# Shaping a minibinder against ParE

The target is the bacterial plasmid stabilization protein ParE: MAHIKLTRRANLDLVAIYDYSTEQWGEHVADEYINGLQNVLLLLQDNPKLLTYNPTISSRFQCFRHQKHWLICETIGDVIIVLTVLHTSMNLLENLKKYEPSLEQEAETLYKRLKN

The starting design is a 93-residue minibinder: NDEEKKEELKELLKIAKKLLKNMGEDGDPEDFAKIIFATKKLLNMKDDEDEKDELFKELYKLMKNIMPKEEDDNEFKDELKKMWEIFEKIIKK

Predicted structure:
Amino acid sequence: MAHIKLTRRANLDLVAIYDYSTEQWGEHVADEYINGLQNVLLLLQDNPKLLTYNPTISSRFQCFRHQKHWLICETIGDVIIVLTVLHTSMNLLENLKKYEPSLEQEAETLYKRLKN
Amino acid sequence: NDEEKKEELKELLKIAKKLLKNMGEDGDPEDFAKIIFATKKLLNMKDDEDEKDELFKELYKLMKNIMPKEEDDNEFKDELKKMWEIFEKIIKK
Repeated sequence: MAHIKLTRRANLDLVAIYDYSTEQWGEHVADEYINGLQNVLLLLQDNPKLLTYNPTISSRFQCFRHQKHWLICETIGDVIIVLTVLHTSMNLLENLKKYEPSLEQEAETLYKRLKN
Repeated sequence: NDEEKKEELKELLKIAKKLLKNMGEDGDPEDFAKIIFATKKLLNMKDDEDEKDELFKELYKLMKNIMPKEEDDNEFKDELKKMWEIFEKIIKK
């Protein structure tokens, strides 16, 4: 049984997505979109094999697409850590390479807190 | 009165976002994200009193869970207390 957890950065990304969606399409659409993303987290928790490597996005991290966003993840032991949530229009290779050291640090910190 | 609650909810949201951004390793970021989403949902609800009451109860539990047990003098805990004070104004009205 896998457990899914979001880093501080991933949580901030969800807040930013909600804010942007509310501004663009209103709160009803934004609520449904965020609920959809949260339901995907439950799906991945039950079906971790849905996370795959996509070399066009990252050779280092696992990925899953929900509509207009990629969930960027790393599995450590029995925990799936959501590192960040990025829009499909972004230059994902460039952004993930730039953030890679801090993403790995956040994942390790979160995993250590869970093993506490 | 509704406008006063709306302004207080906006301030609570601002502080919660600041805390999530600046928390470092002081707690679980998921707890602050839940507070943010609950607060935004309350801010945007207009006519559903029953669902509102349940969401306020959920927010109360989340807020109580993150409050410090000890009176420490640090900036992060001062902001937590400020957030709690704002929430108390909202529910006492």

The site is mostly helical. It includes ParE's nonpolar Leu12, Leu14, Val15 and Ile34, aromatic Tyr18, polar Asn11, basic Lys5, Arg8 and Arg113, and acidic Asp19, Glu27 and Asp31. The starting binder meets it with its first two helices and the loop between them.

All structures and outcomes here come from computation, and none has been measured. Each round makes replacements in the binder and is compared with the parent, the best design so far.

## The second helix and the loop before it

Round 1 combines K17A, E25K, E30A and F37T, and the design ranks much lower. The model cannot place it reliably, so only the old contacts can be read. Binder Lys17 and Glu30 form salt bridges with target Asp19 and Lys5, Glu25 rests on target Thr109, and Phe37 covers target Leu14, Val15, Tyr18 and Ile34. Removing those charges while putting a small polar residue over a hydrophobic patch is plausibly too costly.

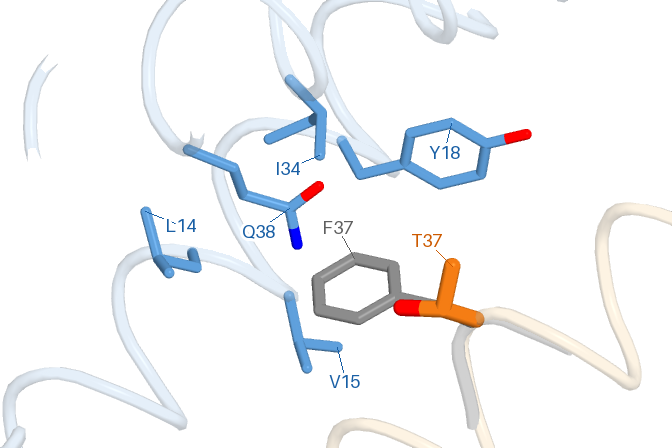
F37T, with the variant laid onto the parent's pose, near target Leu14, Val15, Tyr18 and Ile34; old side chains are gray, new ones orange and target residues blue. Here and below, any dashes link polar atoms that lie close in one sampled model; the discussion ignores those that don't recur across predictions.

Round 2 brings D26E and A33T, and the modelled interface improves. Binder Thr33 keeps alanine's packing against target Asn11 and adds a hydrogen bond, as suits a small hydroxyl beside an amide. Binder Pro29 also reaches Asn11, and Glu30 settles against target Leu6. Position 26 has no lasting contact either way, making Thr33 the likelier, though unproven, contributor. This design becomes the parent.

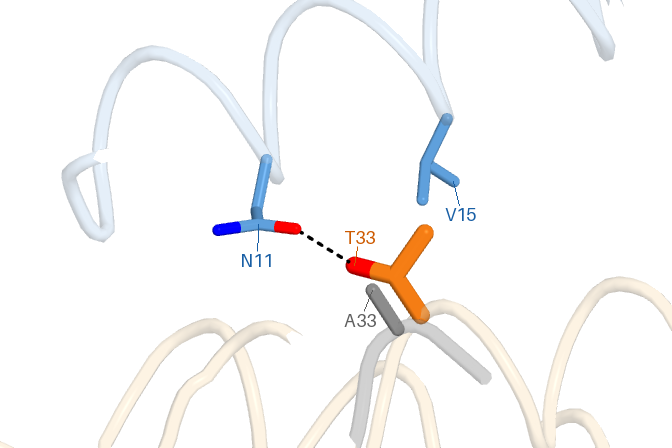
A33T beside target Asn11 and Val15.

With L20M and M23W, round 3 ranks lower. Binder Met20 retains leucine's contacts with target Asn11 and Leu12 and extends to Val15, but Trp23 gives up methionine's packing on target Arg8. Binder Gly27 also loses its backbone hydrogen bond to target Arg113, and Glu30 leaves target Leu6. The bulky indole may unsettle the loop. The parent stays.

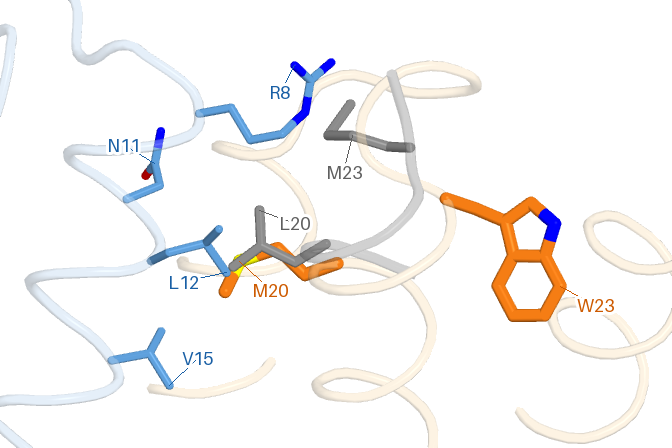
L20M and M23W near target Arg8, Asn11, Leu12 and Val15.

The round 4 pair, K21F and D28Y, is predicted to be harmful and is dropped. Binder position 21 still bonds to target Arg8 through its backbone. Tyr28 trades aspartate's salt bridge with target Lys5 for packing on Arg113. The loop gains backbone hydrogen bonds, while binder Leu20 and Glu30 lose packing on target Asn11 and Leu6. The missing charge pair may be part of the cost.

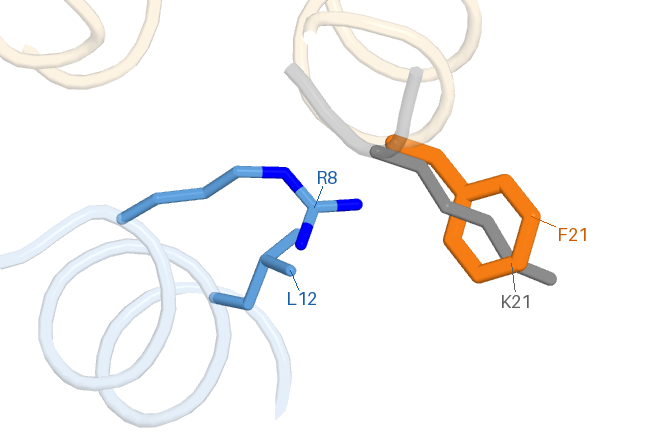
K21F beside target Arg8 and Leu12.

Round 5 tries E25D and K40E, which together are predicted to be harmless. The shorter binder Asp25 only grazes target Arg113, losing glutamate's backbone bond to it and its packing on Thr109. Binder Glu40 still lies on target Tyr18, but faces Asp19 with a like charge where lysine made a salt bridge. That bridge therefore seems dispensable here. With no gain, the parent stands.

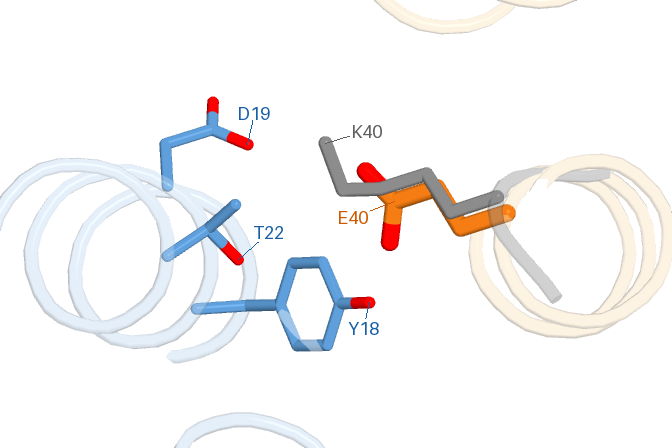
K40E near target Tyr18, Asp19 and Thr22.

After K17R and T33F in round 6, the modelled interface deteriorates sharply. Binder Phe33 leaves target Asn11 for Leu14, Val15 and Tyr18, the patch Phe37 covers in the parent. Binder Arg17 leaves target Val15 and Asp19 for Tyr18, Glu27 and Asp31. The binder also loses its Lys21 bond to target Arg8 and its Glu30 contacts with Leu6. The larger side chains may force a poorer fit despite their new contacts, and neither is kept.

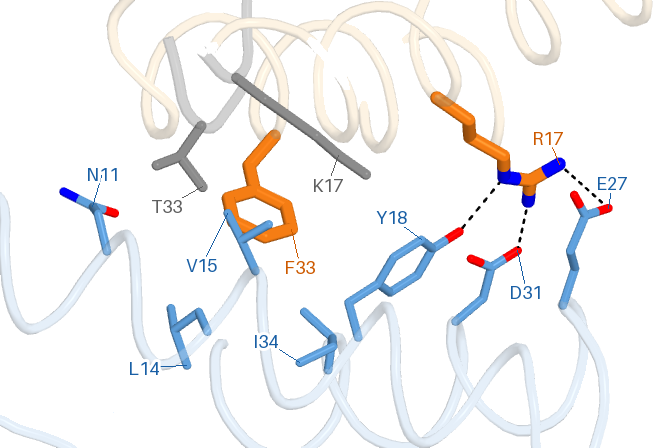
T33F and K17R among target Asn11, Leu14, Val15, Tyr18, Glu27 and Asp31.

Round 7 introduces G27S and P29L and ranks higher. Binder Ser27 lacks glycine's backbone bond to target Arg113, and Leu29 keeps proline's packing on Arg8 but not on Asn11. Elsewhere, the backbone of binder Met23 bonds to Arg8, and Lys41 meets target Asp31. The replaced residues themselves lose contacts, so any benefit may come from a reshaped loop. Both pass into the new parent.

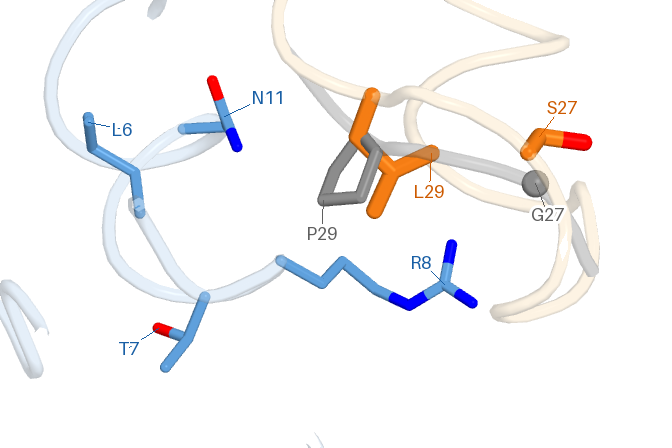
P29L and G27S near target Leu6, Thr7, Arg8 and Asn11.

## Polar contacts on either side of the hydrophobic patch

Round 8 makes E25K, E26R, K40N and N44Q, ranks far lower and is discarded. No dependable binding arrangement emerges. In the parent, binder Glu25 forms a salt bridge with target Arg113 and Glu26 brushes it, so positive charges here could be repelled. The replacements also alter binder Lys40, against target Tyr18 and Asp19, and Asn44, hydrogen-bonded to target Glu27.

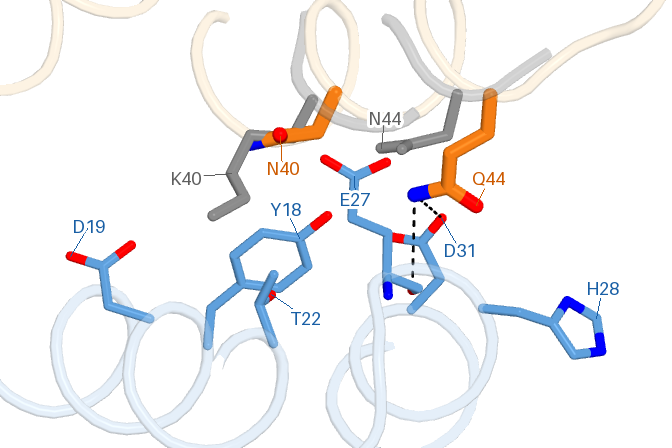
K40N and N44Q near target Tyr18, Asp19, Thr22, Glu27 and Asp31.

G24W, E25Y, E30N and N44Y, in round 9, are predicted to be very harmful. Binder Trp24 finds target Leu110, but Tyr25 loses glutamate's hold on Arg113. Asn30 merely skims target Asn11, without glutamate's bond to the Leu6 backbone. Tyr44 packs on target Thr22 and Glu27 but drops the hydrogen bond. Aromatic bulk apparently fails to repay the lost polar contacts, and the parent remains.

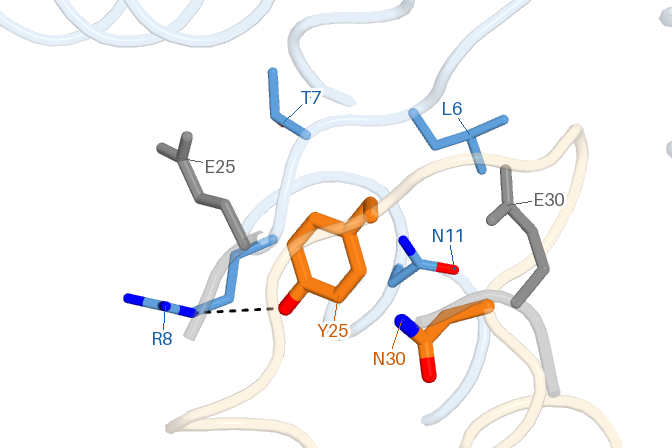
E25Y and E30N near target Leu6, Arg8 and Asn11, with the parent laid onto the variant's pose.

Round 10 tests E30T, M45V and E51R, and the combination is predicted to be helpful. Binder Thr30 exchanges the bond to target Leu6 for one to Asn11. On the binder's third helix, Arg51 forms a salt bridge with target Asp31, where glutamate had no stable partner. Position 45 stays out of steady contact. A positive charge suits this acidic region, though the credit is shared, and all three are carried forward.

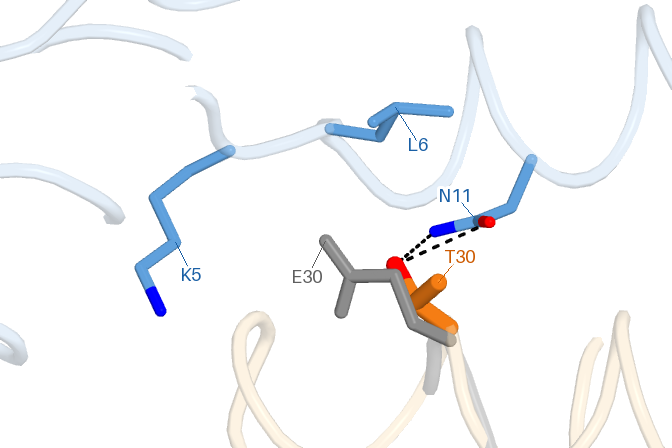
E30T near target Lys5, Leu6 and Asn11.

The round 11 design, with E25D, E26D, F37W and R51E, ranks far below the parent, which is retained. Binder positions 25 and 26 only brush target Arg113, before and after. Trp37 keeps target Leu14, Tyr18, Ile34 and Gln38 but loses Val15, and Glu51 forfeits the salt bridge with Asp31. An oversized ring and the reversed charge are both plausible causes.

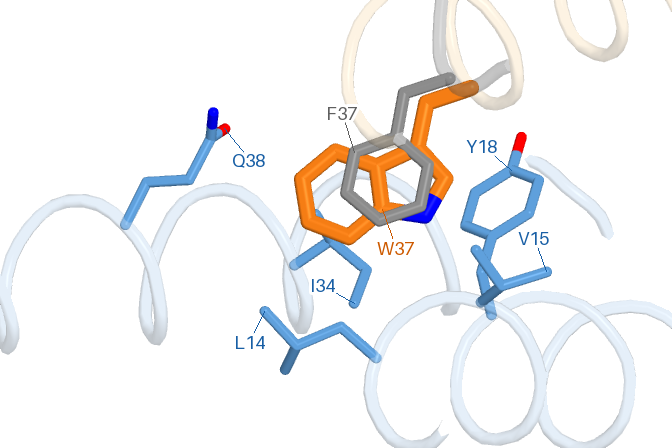
F37W against target Leu14, Val15, Tyr18, Ile34 and Gln38.

Round 12 pairs K41N with L55Y, and the modelled interface deteriorates markedly. Binder Lys41 lies against target Asp31 and bonds to Asn35, whereas Asn41 bonds to Tyr18 and Asp31. Binder Tyr55 just reaches target Glu27 and Asp31, and Thr30 loses its bond to Asn11. Removing a positive charge beside Asp31 may matter, but the contacts do not clearly explain so large a drop. The pair is set aside.

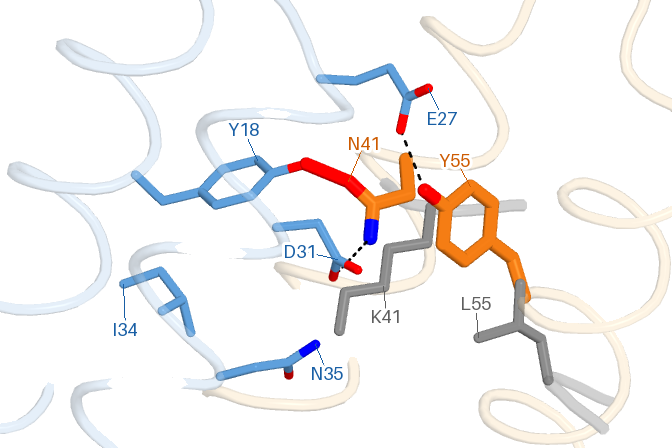
K41N and L55Y near target Tyr18, Glu27, Asp31 and Asn35.

## Contacts across the three helices

Round 13 applies K21P, M23S, L29F and K40R, ranks much lower and is not kept. The binder shifts on the target. Pro21 and Ser23 lose the backbone bonds to target Arg8, which pass to binder Lys18 and Asn22. Binder Phe29 moves from Arg8 to target Leu14, Ile34 and Gln38, while Phe37 loses Leu14 and Gln38. Arg40 preserves lysine's contacts, so the trouble more likely lies around the loop, where proline could distort the end of the first helix.

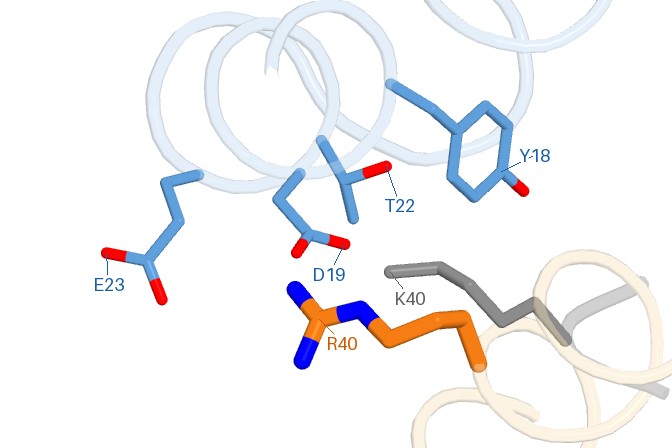
K40R beside target Tyr18, Asp19, Thr22 and Glu23.

With T33A, F37I, D50K and L55Y in round 14, the design ranks higher and becomes the parent. Binder Ala33 packs on target Asn11 without threonine's hydrogen bond. Ile37 gives up target Gln38 but still covers Leu14, Val15, Tyr18 and Ile34, so an aromatic ring appears unnecessary. Position 50 has no steady contact. Tyr55 now packs on and hydrogen-bonds to target Glu27 and Asp31, which leucine did not reach.

Binder Lys41 gains a salt bridge with Asp31 and Asn44 bonds to target Tyr18, while Lys17 loses its bridge to Asp19. The contrast with round 12 suggests that tyrosine's value depends on its neighbors, perhaps on keeping Lys41 or on a smaller residue at 37.

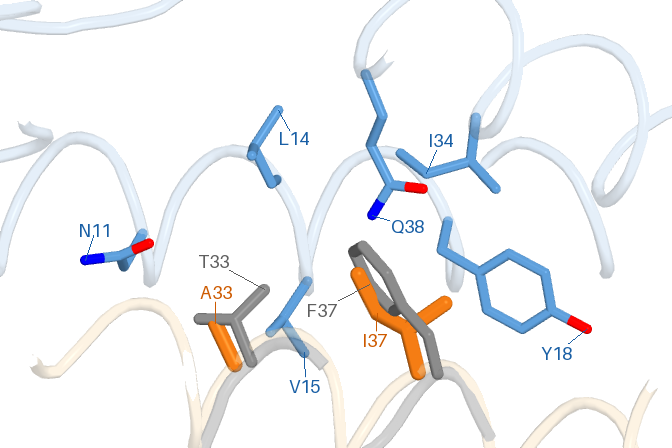
F37I and T33A against target Asn11, Leu14, Val15, Tyr18 and Ile34.

Round 15 makes T30I, I36V, R51W and Y55F, which are predicted to be strongly harmful and are dropped. The complex is too uncertain to read. In the parent, binder Thr30 bonds to target Asn11, Arg51 engages Glu27 and His28, and Tyr55 bonds to Glu27 and Asp31. The replacements strip away the hydroxyls and charge behind those contacts, a likely cost, and shorten binder Ile36 where it rests on target Val15.

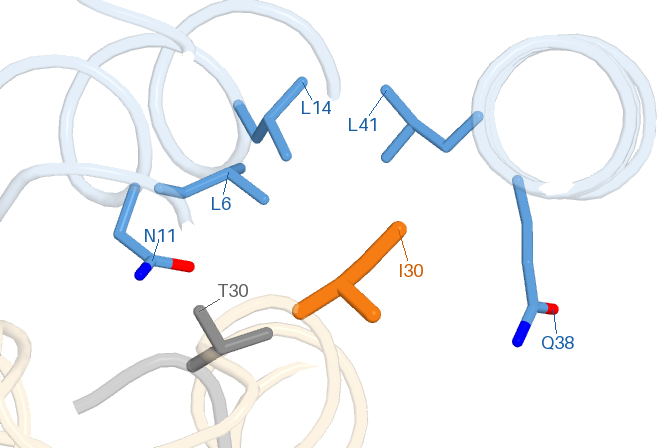
T30I near target Leu6, Asn11, Leu14 and Gln38.

L20M, E25Q and A33P leave round 16 ranked far below the parent, which stays. The model finds no convincing placement. In the parent, binder Leu20 packs on target Leu12, Glu25 on Arg113 and Ala33 on Asn11. Proline lacks the backbone hydrogen a helix needs, so Pro33 could bend the main binding helix, although it is not tested alone.

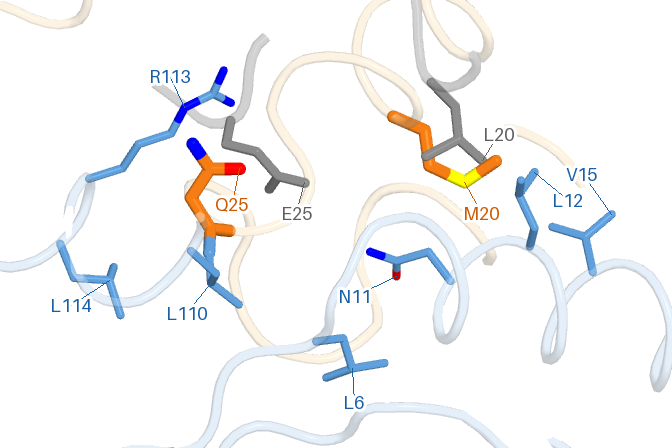
L20M and E25Q near target Asn11, Leu12, Val15, Leu110 and Arg113.

Round 17 combines L20I, E25I, E26T and R51Q, and the modelled interface deteriorates greatly. Binder Ile20 packs on target Arg8, Asn11 and Leu12 but lacks the backbone bond to Arg8. Positions 25 and 26 leave target Arg113, and Gln51 loses arginine's contacts with Glu27 and His28. The binder moves, separating its Thr30 from target Asn11 and its Ile37 from Leu14. Losing charged partners on both flanks may permit that drift, and the variant is not adopted.

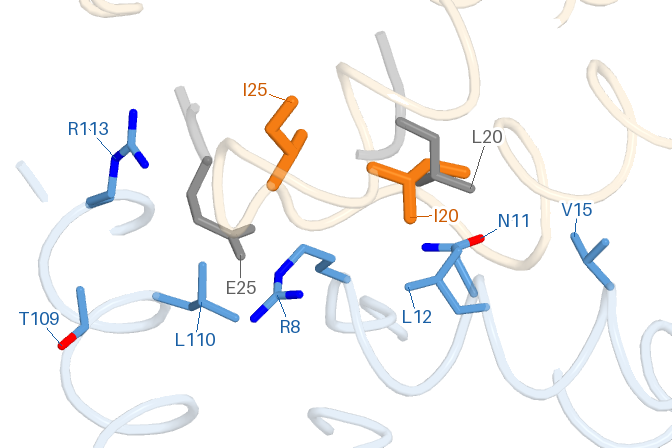
L20I and E25I near target Arg8, Asn11, Leu12, Leu110 and Arg113.

## What ParE asks of a binder

The best design is that of round 14: NDEEKKEELKELLKIAKKLLKNMGEESDLTDFAKIIIATKKLLNVKDDEKRKDEYFKELYKLMKNIMPKEEDDNEFKDELKKMWEIFEKIIKK

It carries D26E, G27S, P29L, E30T, F37I, M45V, D50K, E51R and L55Y. It ranks far higher than the start, and its interface is predicted with confidence.

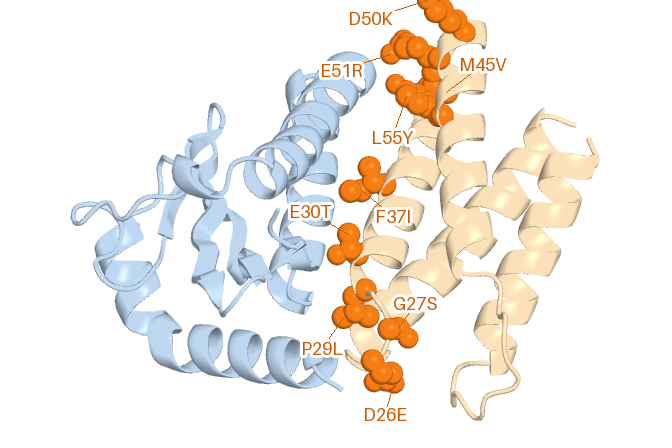
The whole complex, with the target pale blue, the binder pale orange and side chains that differ from the start as orange spheres.

Because replacements come in groups, these preferences are inferences. The predictions favor a hydrophobic center, with isoleucine or phenylalanine at binder position 37 over target Leu14, Val15, Tyr18 and Ile34, flanked by binder Ile36 and Lys40. Beside target Asn11, they favor threonine at binder position 30 and a small residue, alanine or threonine, at 33.

Around target Arg8, they favor backbone hydrogen bonds from binder positions 20, 21 and 23, with Leu29 packing alongside and Leu20 on target Leu12. Acidic residues at binder positions 25 and 28 suit target Arg113 and Lys5. At the acidic end, target Glu27 and Asp31 call for positive charges and hydrogen-bond donors, supplied by binder Lys41, Arg51 and Tyr55, with Asn44 alongside. Salt bridges to target Asp19 appear less important.

The predictions disfavor combinations that put large aromatics in the binder's loop or at 33, proline at 21 or 33, or threonine or tryptophan at 37, and those that remove the charge at binder positions 25, 41 or 51.